Designing a nanobody against a bacterial DUF86 domain-containing protein

The target was a bacterial DUF86 domain-containing protein: MNEVLFRKLERLKEEVIYLEKNKAKFLKTLQASADIKKMAERSVYLCAEITLDIADMVIAIKGLPKPSTYSDSIYKLGDYKIVPKSFARSIIYIAGLRNFLAHDYQIDTSDNLRIFLKSGLSDIKRFIGYIEKL

The starting binder was this nanobody, numbered sequentially rather than by an antibody scheme: QVQLVESGGGMVQPGGSLRLSCAASGFDFEYSQMSWVRRAPGKGPEWVSTIFPPPRYINYADSVKGRFTISRDNAKNTLYLQMNSLKPEDTALYYCAADISKGGPHHWGQGTQVTVSS

Computed backbone of the complex, before any changes:
């Protein structure tokens, strides 16, 4: 495995562990505490960002065409059979989520954070599993 | 070439309704996050609503929740904004936007004017 890719995978695993450890606290207090909401936003953003970075890196390592958008990065993983096509399609939302959390205007992210904490972490774990088999 | 063409704006009295459309071409609409953003006279851009690719998250600014509904038709590459119970503060130039560049700003069209006044 490429050493830079391995370090990004380890970083992503750290964020997943952090979010899993804090999941119950975040789900319970996210609406009541701006500090908790910002912590959850930052960690979910990092999960999405690192996932997309890994996708781009794998595409580059394999000499495949450069993606034009974050959604295209995920789409190419499926199209070039790096991950199952159906799985790639199921995680395309990560590209939009990263961009949504990166906006600087006042956006209510609460529902997106809750859904990611409840079901999105399993998507990231599956992604890690596929990339590790490369 | 990427194109986003907004339409459906106009003049309407307070309490009225309008439906905006955005015809998209030159990119993979089905897998793109799509948004409505508005700019009132003398103000910067204000985010209105976002719809994610399937499976769907939909998000609204607090100022429009319960009054506006975003939707998309992937077969027609068209984004919609149904605006009900319009108020004078909704007066703005409305743009649709798409995630077309990595980490960069969305591409958006020329906009469609919505004017809410007596």
């Amino acid at each position: 495995m490429n050493e830079v890719l391995f370090r990004k995978l380890e970083r992503l695993k750290e964020e997943v562990i952090y979010l899993e450890k804090n999941k119950a606290k975040f789900l319970k207090t996210l609406q009541a505490s701006a500090d908790i909401k910002k912590m959850a936003e930052r960690s979910v953003y990092l999960c999405a960002e690192i996932t997309l970075d890994i996708a781009d890196m794998v595409i580059a390592i394999k000499g495949l065409p450069k993606p034009s958008t974050y959604s295209d990065s995920i789409y190419k993983l499926g199209d070039y059979k790096i991950v199952p096509k159906s799985f790639a399609r199921s995680i395309i939302y990560i590209a939009g989520l990263r961009n949504f959390l990166a906006h600087d205007y006042q956006i209510d992210t609460s529902d997106n954070l809750r859904i990611f904490l409840k079901s999105g972490l399993s998507d990231i774990k599956r992604f890690i599993g596929y990339i590790e088999k490369l | 070439q990427v194109q986003l063409v907004e339409s459906g704006g106009g003049m309407v009295q307070p309490g009225g309704s309008l439906r905006l459309s955005c015809a998209a071409s030159g990119f993979d609409f089905e897998y793109s996050q799509m948004s409505w953003v508005r700019r009132a006279p003398g103000k910067g851009p204000e985010w209105v609503s976002t719809i994610f690719p399937p499976p769907r998250y939909i998000n609204y600014a607090d100022s429009v929740k319960g009054r506006f509904t975003i939707s998309r038709d992937n077969a027609k590459n068209t984004l919609y904004l149904q605006m009900n119970s319009l108020k004078p503060e909704d007066t703005a130039l409305y743009y649709c936007a798409a995630d077309i560049s990595k980490g960069g700003p969305h591409h958006w069209g020329q906009g469609t004017q919505v004017t809410v006044s007596s």

All structures here were predicted, and every change in binding was a computational model's judgment of them, not a measurement.

1. The first mutant combined Y31N in CDR1 with K102V and G103S in CDR3. Y31 had touched target Y75 and I92, its backbone hydrogen-bonding to S71. K102 had formed a salt bridge with target D56, hydrogen-bonded to S73 and lain along P67, T69 and Y70, while G103 grazed target Y70. By the model, this mutant was less likely to bind than the start. It could not be placed reliably, so no single swap could be blamed.

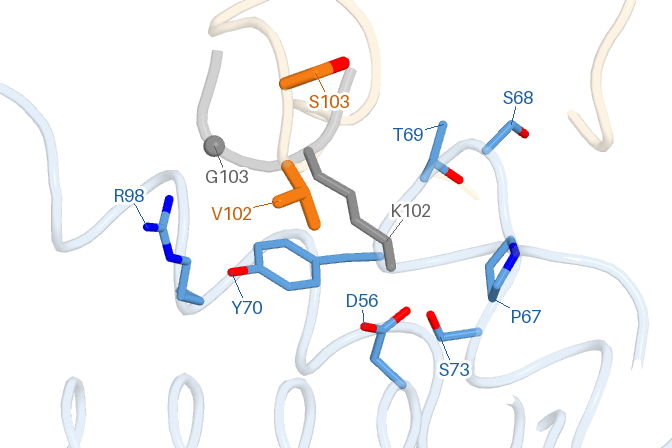
K102V and G103S near target D56, Y70 and S73, with old side chains gray, new ones orange and target residues blue. Dashes in these pictures mark polar contacts in a single prediction; the text counts only contacts that most of the models share.

2. S32H changed a CDR1 serine that had no lasting contact with the target. The mutant was expected to be a far stronger binder and became the best design so far. The histidine hydrogen-bonded to target T69 and rested against S71, while binder K102 gained contacts with target P67 and S68. Its polar ring probably bridged a gap that serine was too short to cross.

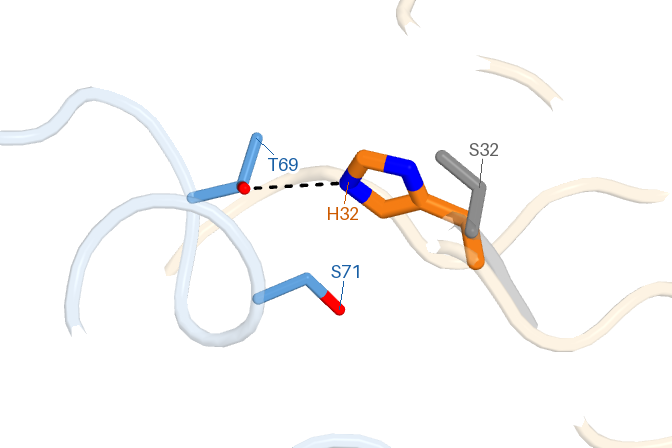
S32H beside target T69 and S71.

3. Y57M replaced a CDR2 tyrosine lying against target Y93, L97 and I115. Predicted binding was about the same, and tyrosine stayed. Methionine still met target Y93 and I115 and exchanged L97 for N112, suggesting that a flexible hydrophobic chain could substitute for the ring.

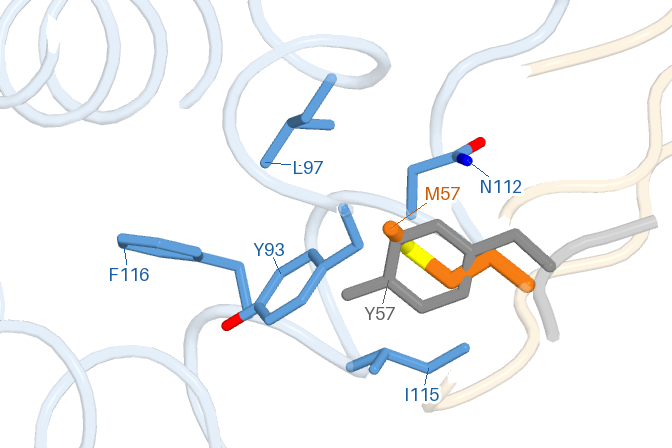
Y57M among target Y93, L97, N112 and I115.

4. Next came Y31N alone. Besides its backbone bond to target S71 and its contacts with Y75 and I92, the tyrosine now hydrogen-bonded to R89. The model judged this mutant less likely to bind. Asparagine held on to target S71 and I92 but lost Y75 and R89, probably because it was too small to span the patch.

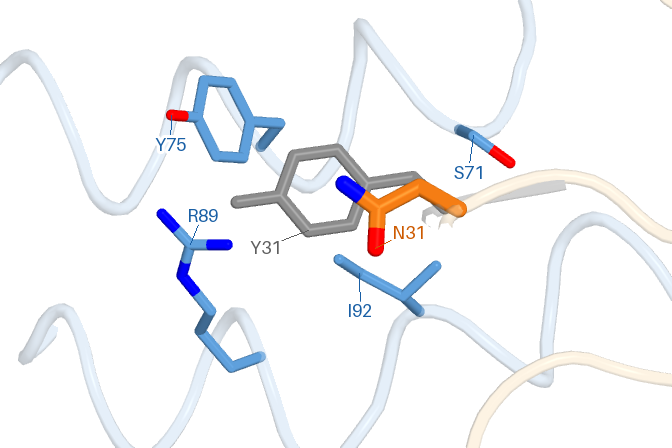
Y31N with target S71, Y75, R89 and I92.

5. K102R swapped the CDR3 lysine that paired with target D56, hydrogen-bonded to P67 and S73, and ran along S68 to Y70. Expected binding was essentially unchanged, so lysine remained. Arginine preserved the salt bridge and hydrogen bonds, added a bond to the backbone of target T69 and lost S68. Either long, positive side chain seemed to suit this acidic partner.

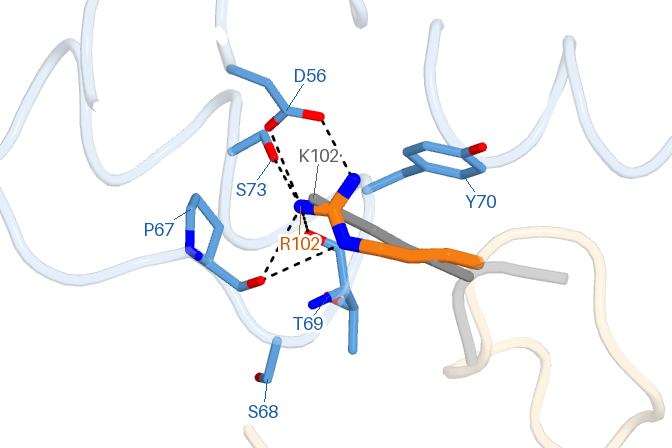
K102R near target D56, P67, T69 and S73.

6. F52V exchanged a CDR2 phenylalanine that covered G96, L97 and F100 on a target helix. A far weaker binder was predicted, and the model could not settle on how it would sit. Glycine leaves room on a helix surface, which a flat ring may have filled where valine could not reach.

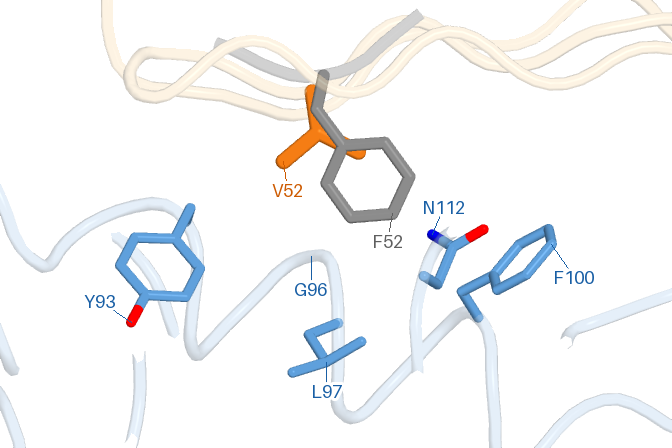
F52V facing target G96, L97 and F100.

7. I100L altered a CDR3 residue that only brushed target S68 and T69. By the model, the mutant was about as likely to bind as the best design so far, and it was not adopted. Leucine made the same faint contacts, so moving the side chain's branch point apparently mattered little.

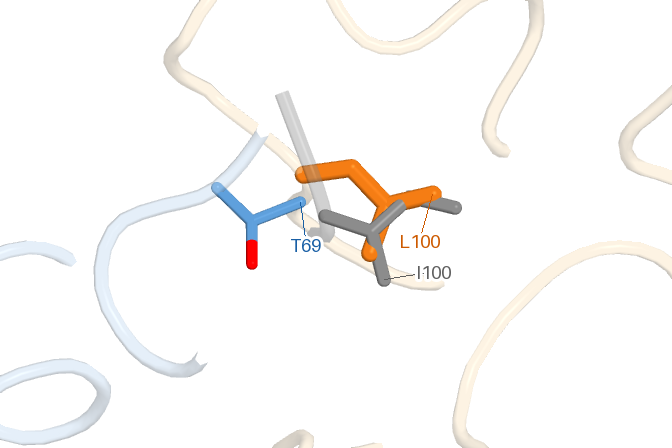
I100L next to target T69.

8. Y31M returned to the CDR1 tyrosine that engaged target S71, Y75, R89 and I92. This mutant was expected to be a far weaker binder. Methionine retained target S71 and Y75 but lost I92 and R89, and binder D28 lost a hydrogen bond to target Y75. Asparagine and methionine had each covered only part of the patch, suggesting that tyrosine's broad ring and hydroxyl served to span it.

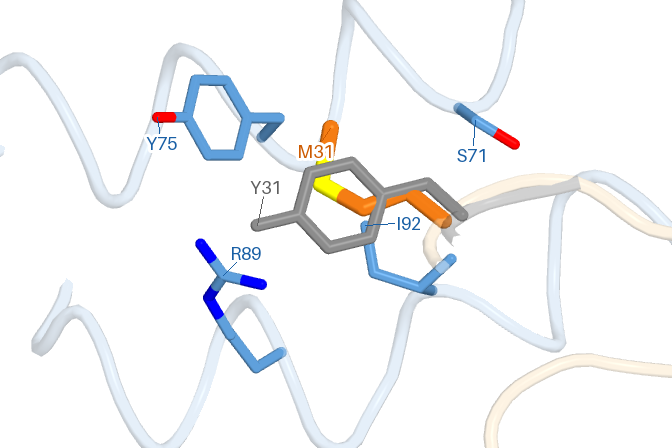
Y31M amid target S71, Y75, R89 and I92.

9. D28Y, P55D and K102G made a swap in each CDR. D28 had hydrogen-bonded to target Y75, P55 had touched target S90 and Y93, and K102 had reached along the target loop to D56. The model rated the mutant far less likely to bind. The nanobody shifted: Y28 leaned on target Y75, D55 found no stable partner, and G102 merely skimmed the surface. Losing the salt bridge plausibly hurt, although its effect was not isolated.

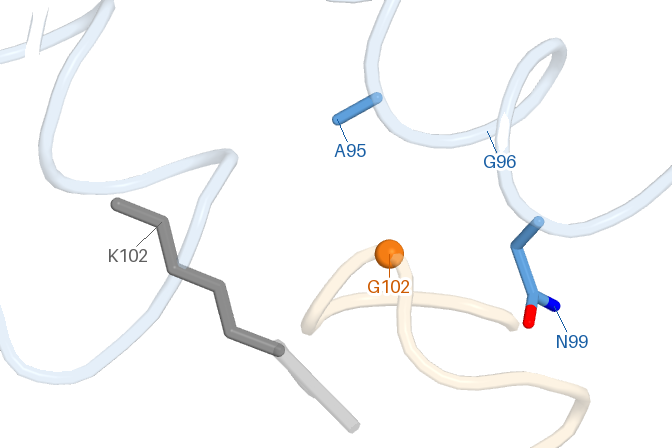
K102G near target A95, G96 and N99, with the old binder laid onto the new pose.

10. Q33M replaced a CDR1 glutamine resting on target G96. The mutant was expected to be a stronger binder, and the swap joined S32H in the best design so far. Methionine reached target F100 as well as G96, and its nonpolar chain probably suited that surface better than an amide. Binder R56 also took over from P55 against target Y93 and formed a salt bridge with target D123.

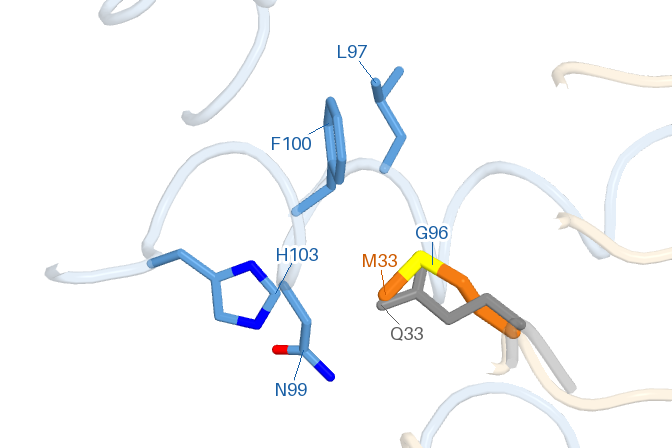
Q33M alongside target G96, N99 and F100.

11. F52H changed the CDR2 ring, which now contacted target Y93, G96, L97 and F100. Binding became far less likely, by the model. Histidine kept only target F100, suggesting that a smaller, polar ring was a poor match for this hydrophobic patch.

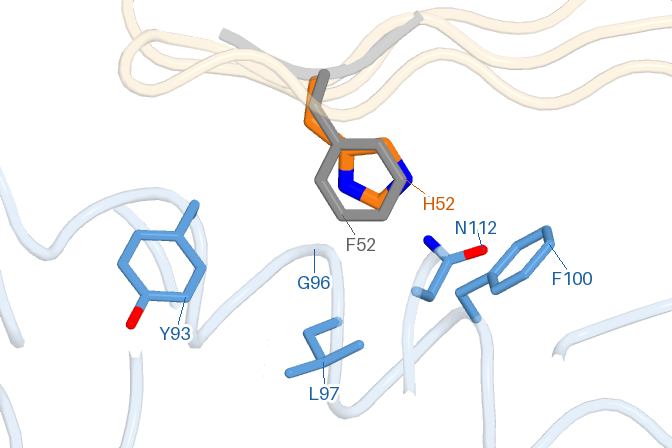
F52H opposite target Y93, G96, L97 and F100.

12. M33W put tryptophan in place of the CDR1 methionine lying against target G96 and F100. The prediction was for a far weaker binder. No dependable arrangement emerged, leaving no contacts to interpret, but the rigid indole may have been too bulky for the space.

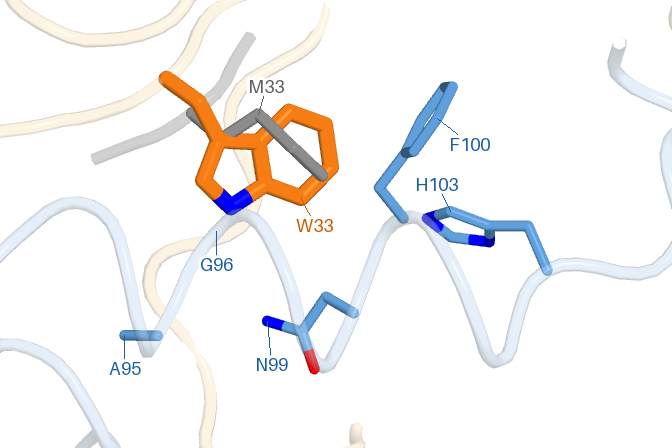
M33W near target G96, N99 and F100.

13. F52I was another swap of the phenylalanine covering target Y93, G96, L97 and F100. The model found this mutant less likely to bind. Isoleucine reached all but L97, and binder R56 lost its hold on target Y93 and D123. The setback was milder than with valine or histidine, consistent with a need for both size and hydrophobicity.

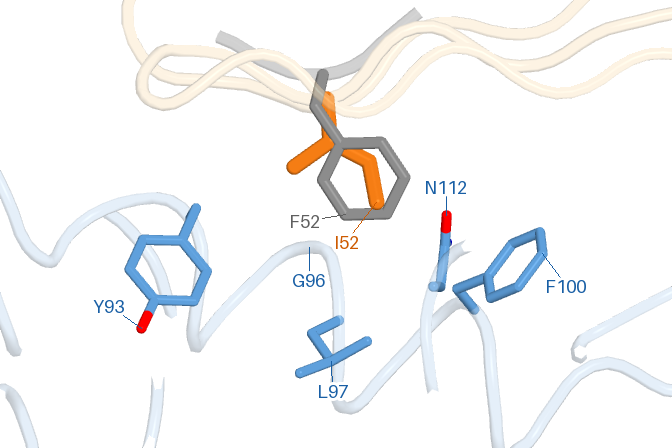
F52I with target Y93, G96, L97 and F100.

14. F52N in CDR2 came with K102F and H106N in CDR3. F52 had covered the patch around target G96, K102 had paired with target D56, and H106 had touched and hydrogen-bonded to target H103. Together they were expected to give a far weaker binder, whose position remained uncertain. Removing the hydrophobic ring or the positive charge could have contributed, but the effects could not be separated.

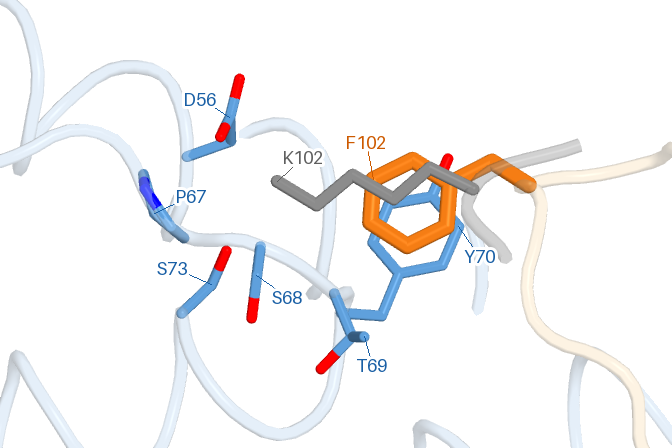
K102F beside target D56, T69, Y70 and S73.

15. F52M and R56W in CDR2 accompanied K102G in CDR3. F52 had sat over target G96 and its neighbors, R56 had engaged target Y93 and D123, and K102 had bridged to target D56. This mutant was far less likely to bind, by the model. In a shifted pose, M52 touched only target G96 and L97, while W56 and G102 made glancing contacts. The lost charge pairs were a plausible cause, though no swap was isolated.

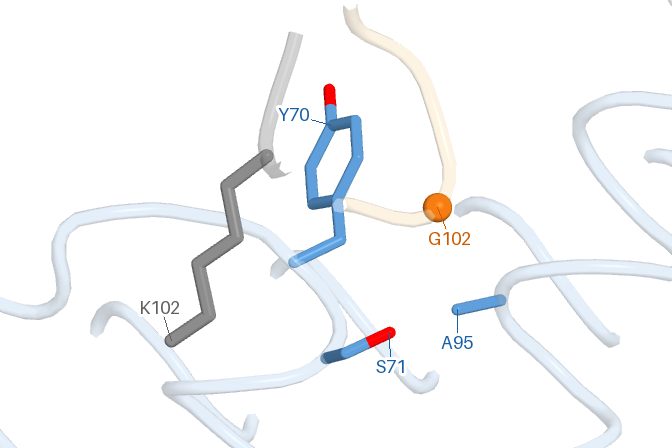
K102G near target Y70, S71 and A95, with the old binder superimposed on the new pose.

16. P54Y in CDR2 accompanied I100L and K102R in CDR3. P54 had grazed target R89, I100 had brushed target S68 and T69, and K102 had held target D56 and the nearby loop. A stronger binder was expected, and all three swaps entered the best design so far. Y54 lay against target R89 and I92, and L100 against target T69. R102 kept the salt bridge and added a bond to the backbone of target T69, despite approaching the positive K66. Since both CDR3 swaps had been neutral earlier, the tyrosine's added surface was a tempting explanation, but it was never tested alone.

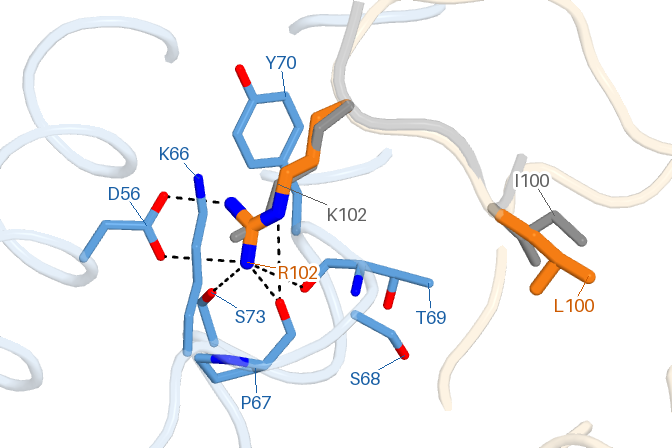
K102R and I100L among target D56, K66, P67 and T69.

17. H32Y replaced the CDR1 histidine that hydrogen-bonded to target T69 and rested against T69 and S71. By the model, the mutant was far less likely to bind. Tyrosine made the same contacts, so these did not explain the drop. Binder F52 lost target Y93 and binder P53 lost target I92, hinting that the larger ring disturbed the fit elsewhere.

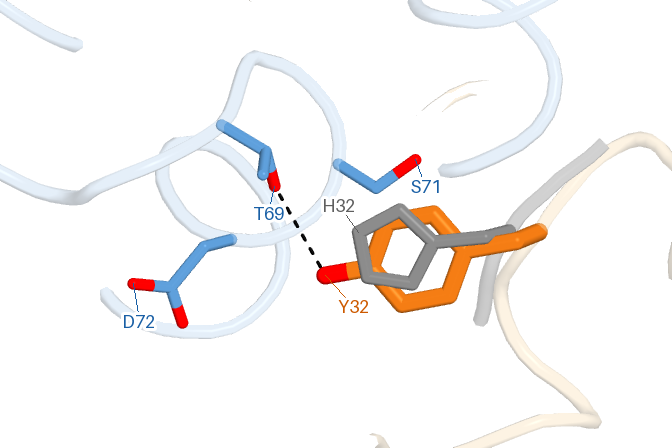
H32Y next to target T69, S71 and D72.

18. E30D shortened a CDR1 glutamate that only just reached target R89. The mutant was expected to be a weaker binder. Aspartate had no lasting contact, and although binder Y31 gained contacts with target D72, binder Y54, R56 and Y57 each lost an interaction. A subtle rearrangement may have been responsible, but the contacts gave no clear cause.

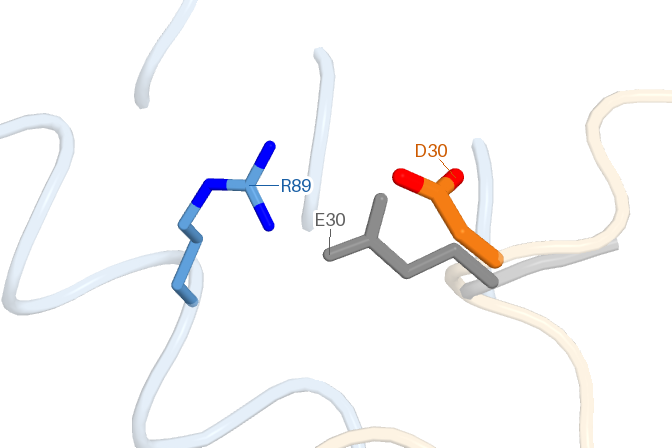
E30D near target R89.

The best design overall was mutant 16, carrying S32H, Q33M, P54Y, I100L and K102R: QVQLVESGGGMVQPGGSLRLSCAASGFDFEYHMMSWVRRAPGKGPEWVSTIFPYPRYINYADSVKGRFTISRDNAKNTLYLQMNSLKPEDTALYYCAADLSRGGPHHWGQGTQVTVSS

Its interface was predicted with confidence, and it was expected to be a far stronger binder than the start.

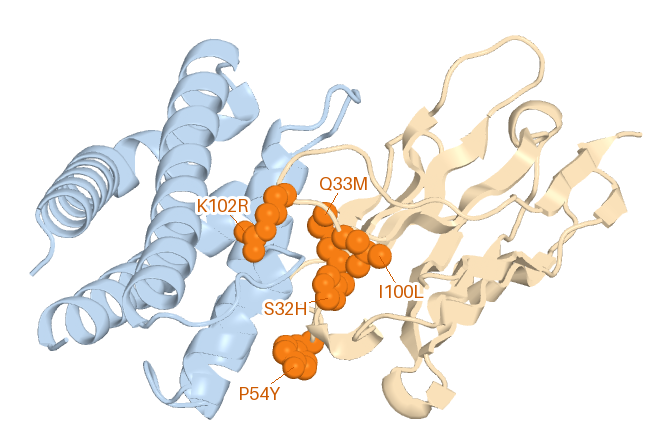
The final complex, with the target pale blue, the binder pale orange and side chains that differ from the start as orange spheres.

Against this target, the predictions favored hydrophobic cover for the helix bearing Y93, G96, L97 and F100. Phenylalanine at binder position 52 and methionine at 33 did this best, alongside the unchanged W47. In CDR1, they favored tyrosine at 31 to span target Y75 and I92, and histidine at 32 to reach target T69 and S71. In CDR3, they favored lysine or arginine at 102, pairing with target D56 and hydrogen-bonding to the loop backbone. Binder Y54 and R56 extended the interface toward target R89 and D123, respectively, though neither was tested alone. Binder position 57 tolerated methionine, and 100 tolerated leucine.

The predictions argued against smaller or polar residues at binder position 52, asparagine or methionine at 31, and shortening E30. Extra bulk also had limits, as tyrosine at 32 and tryptophan at 33 showed. Every mutant lacking the positive charge at 102 was predicted to be weaker, although each carried other swaps too.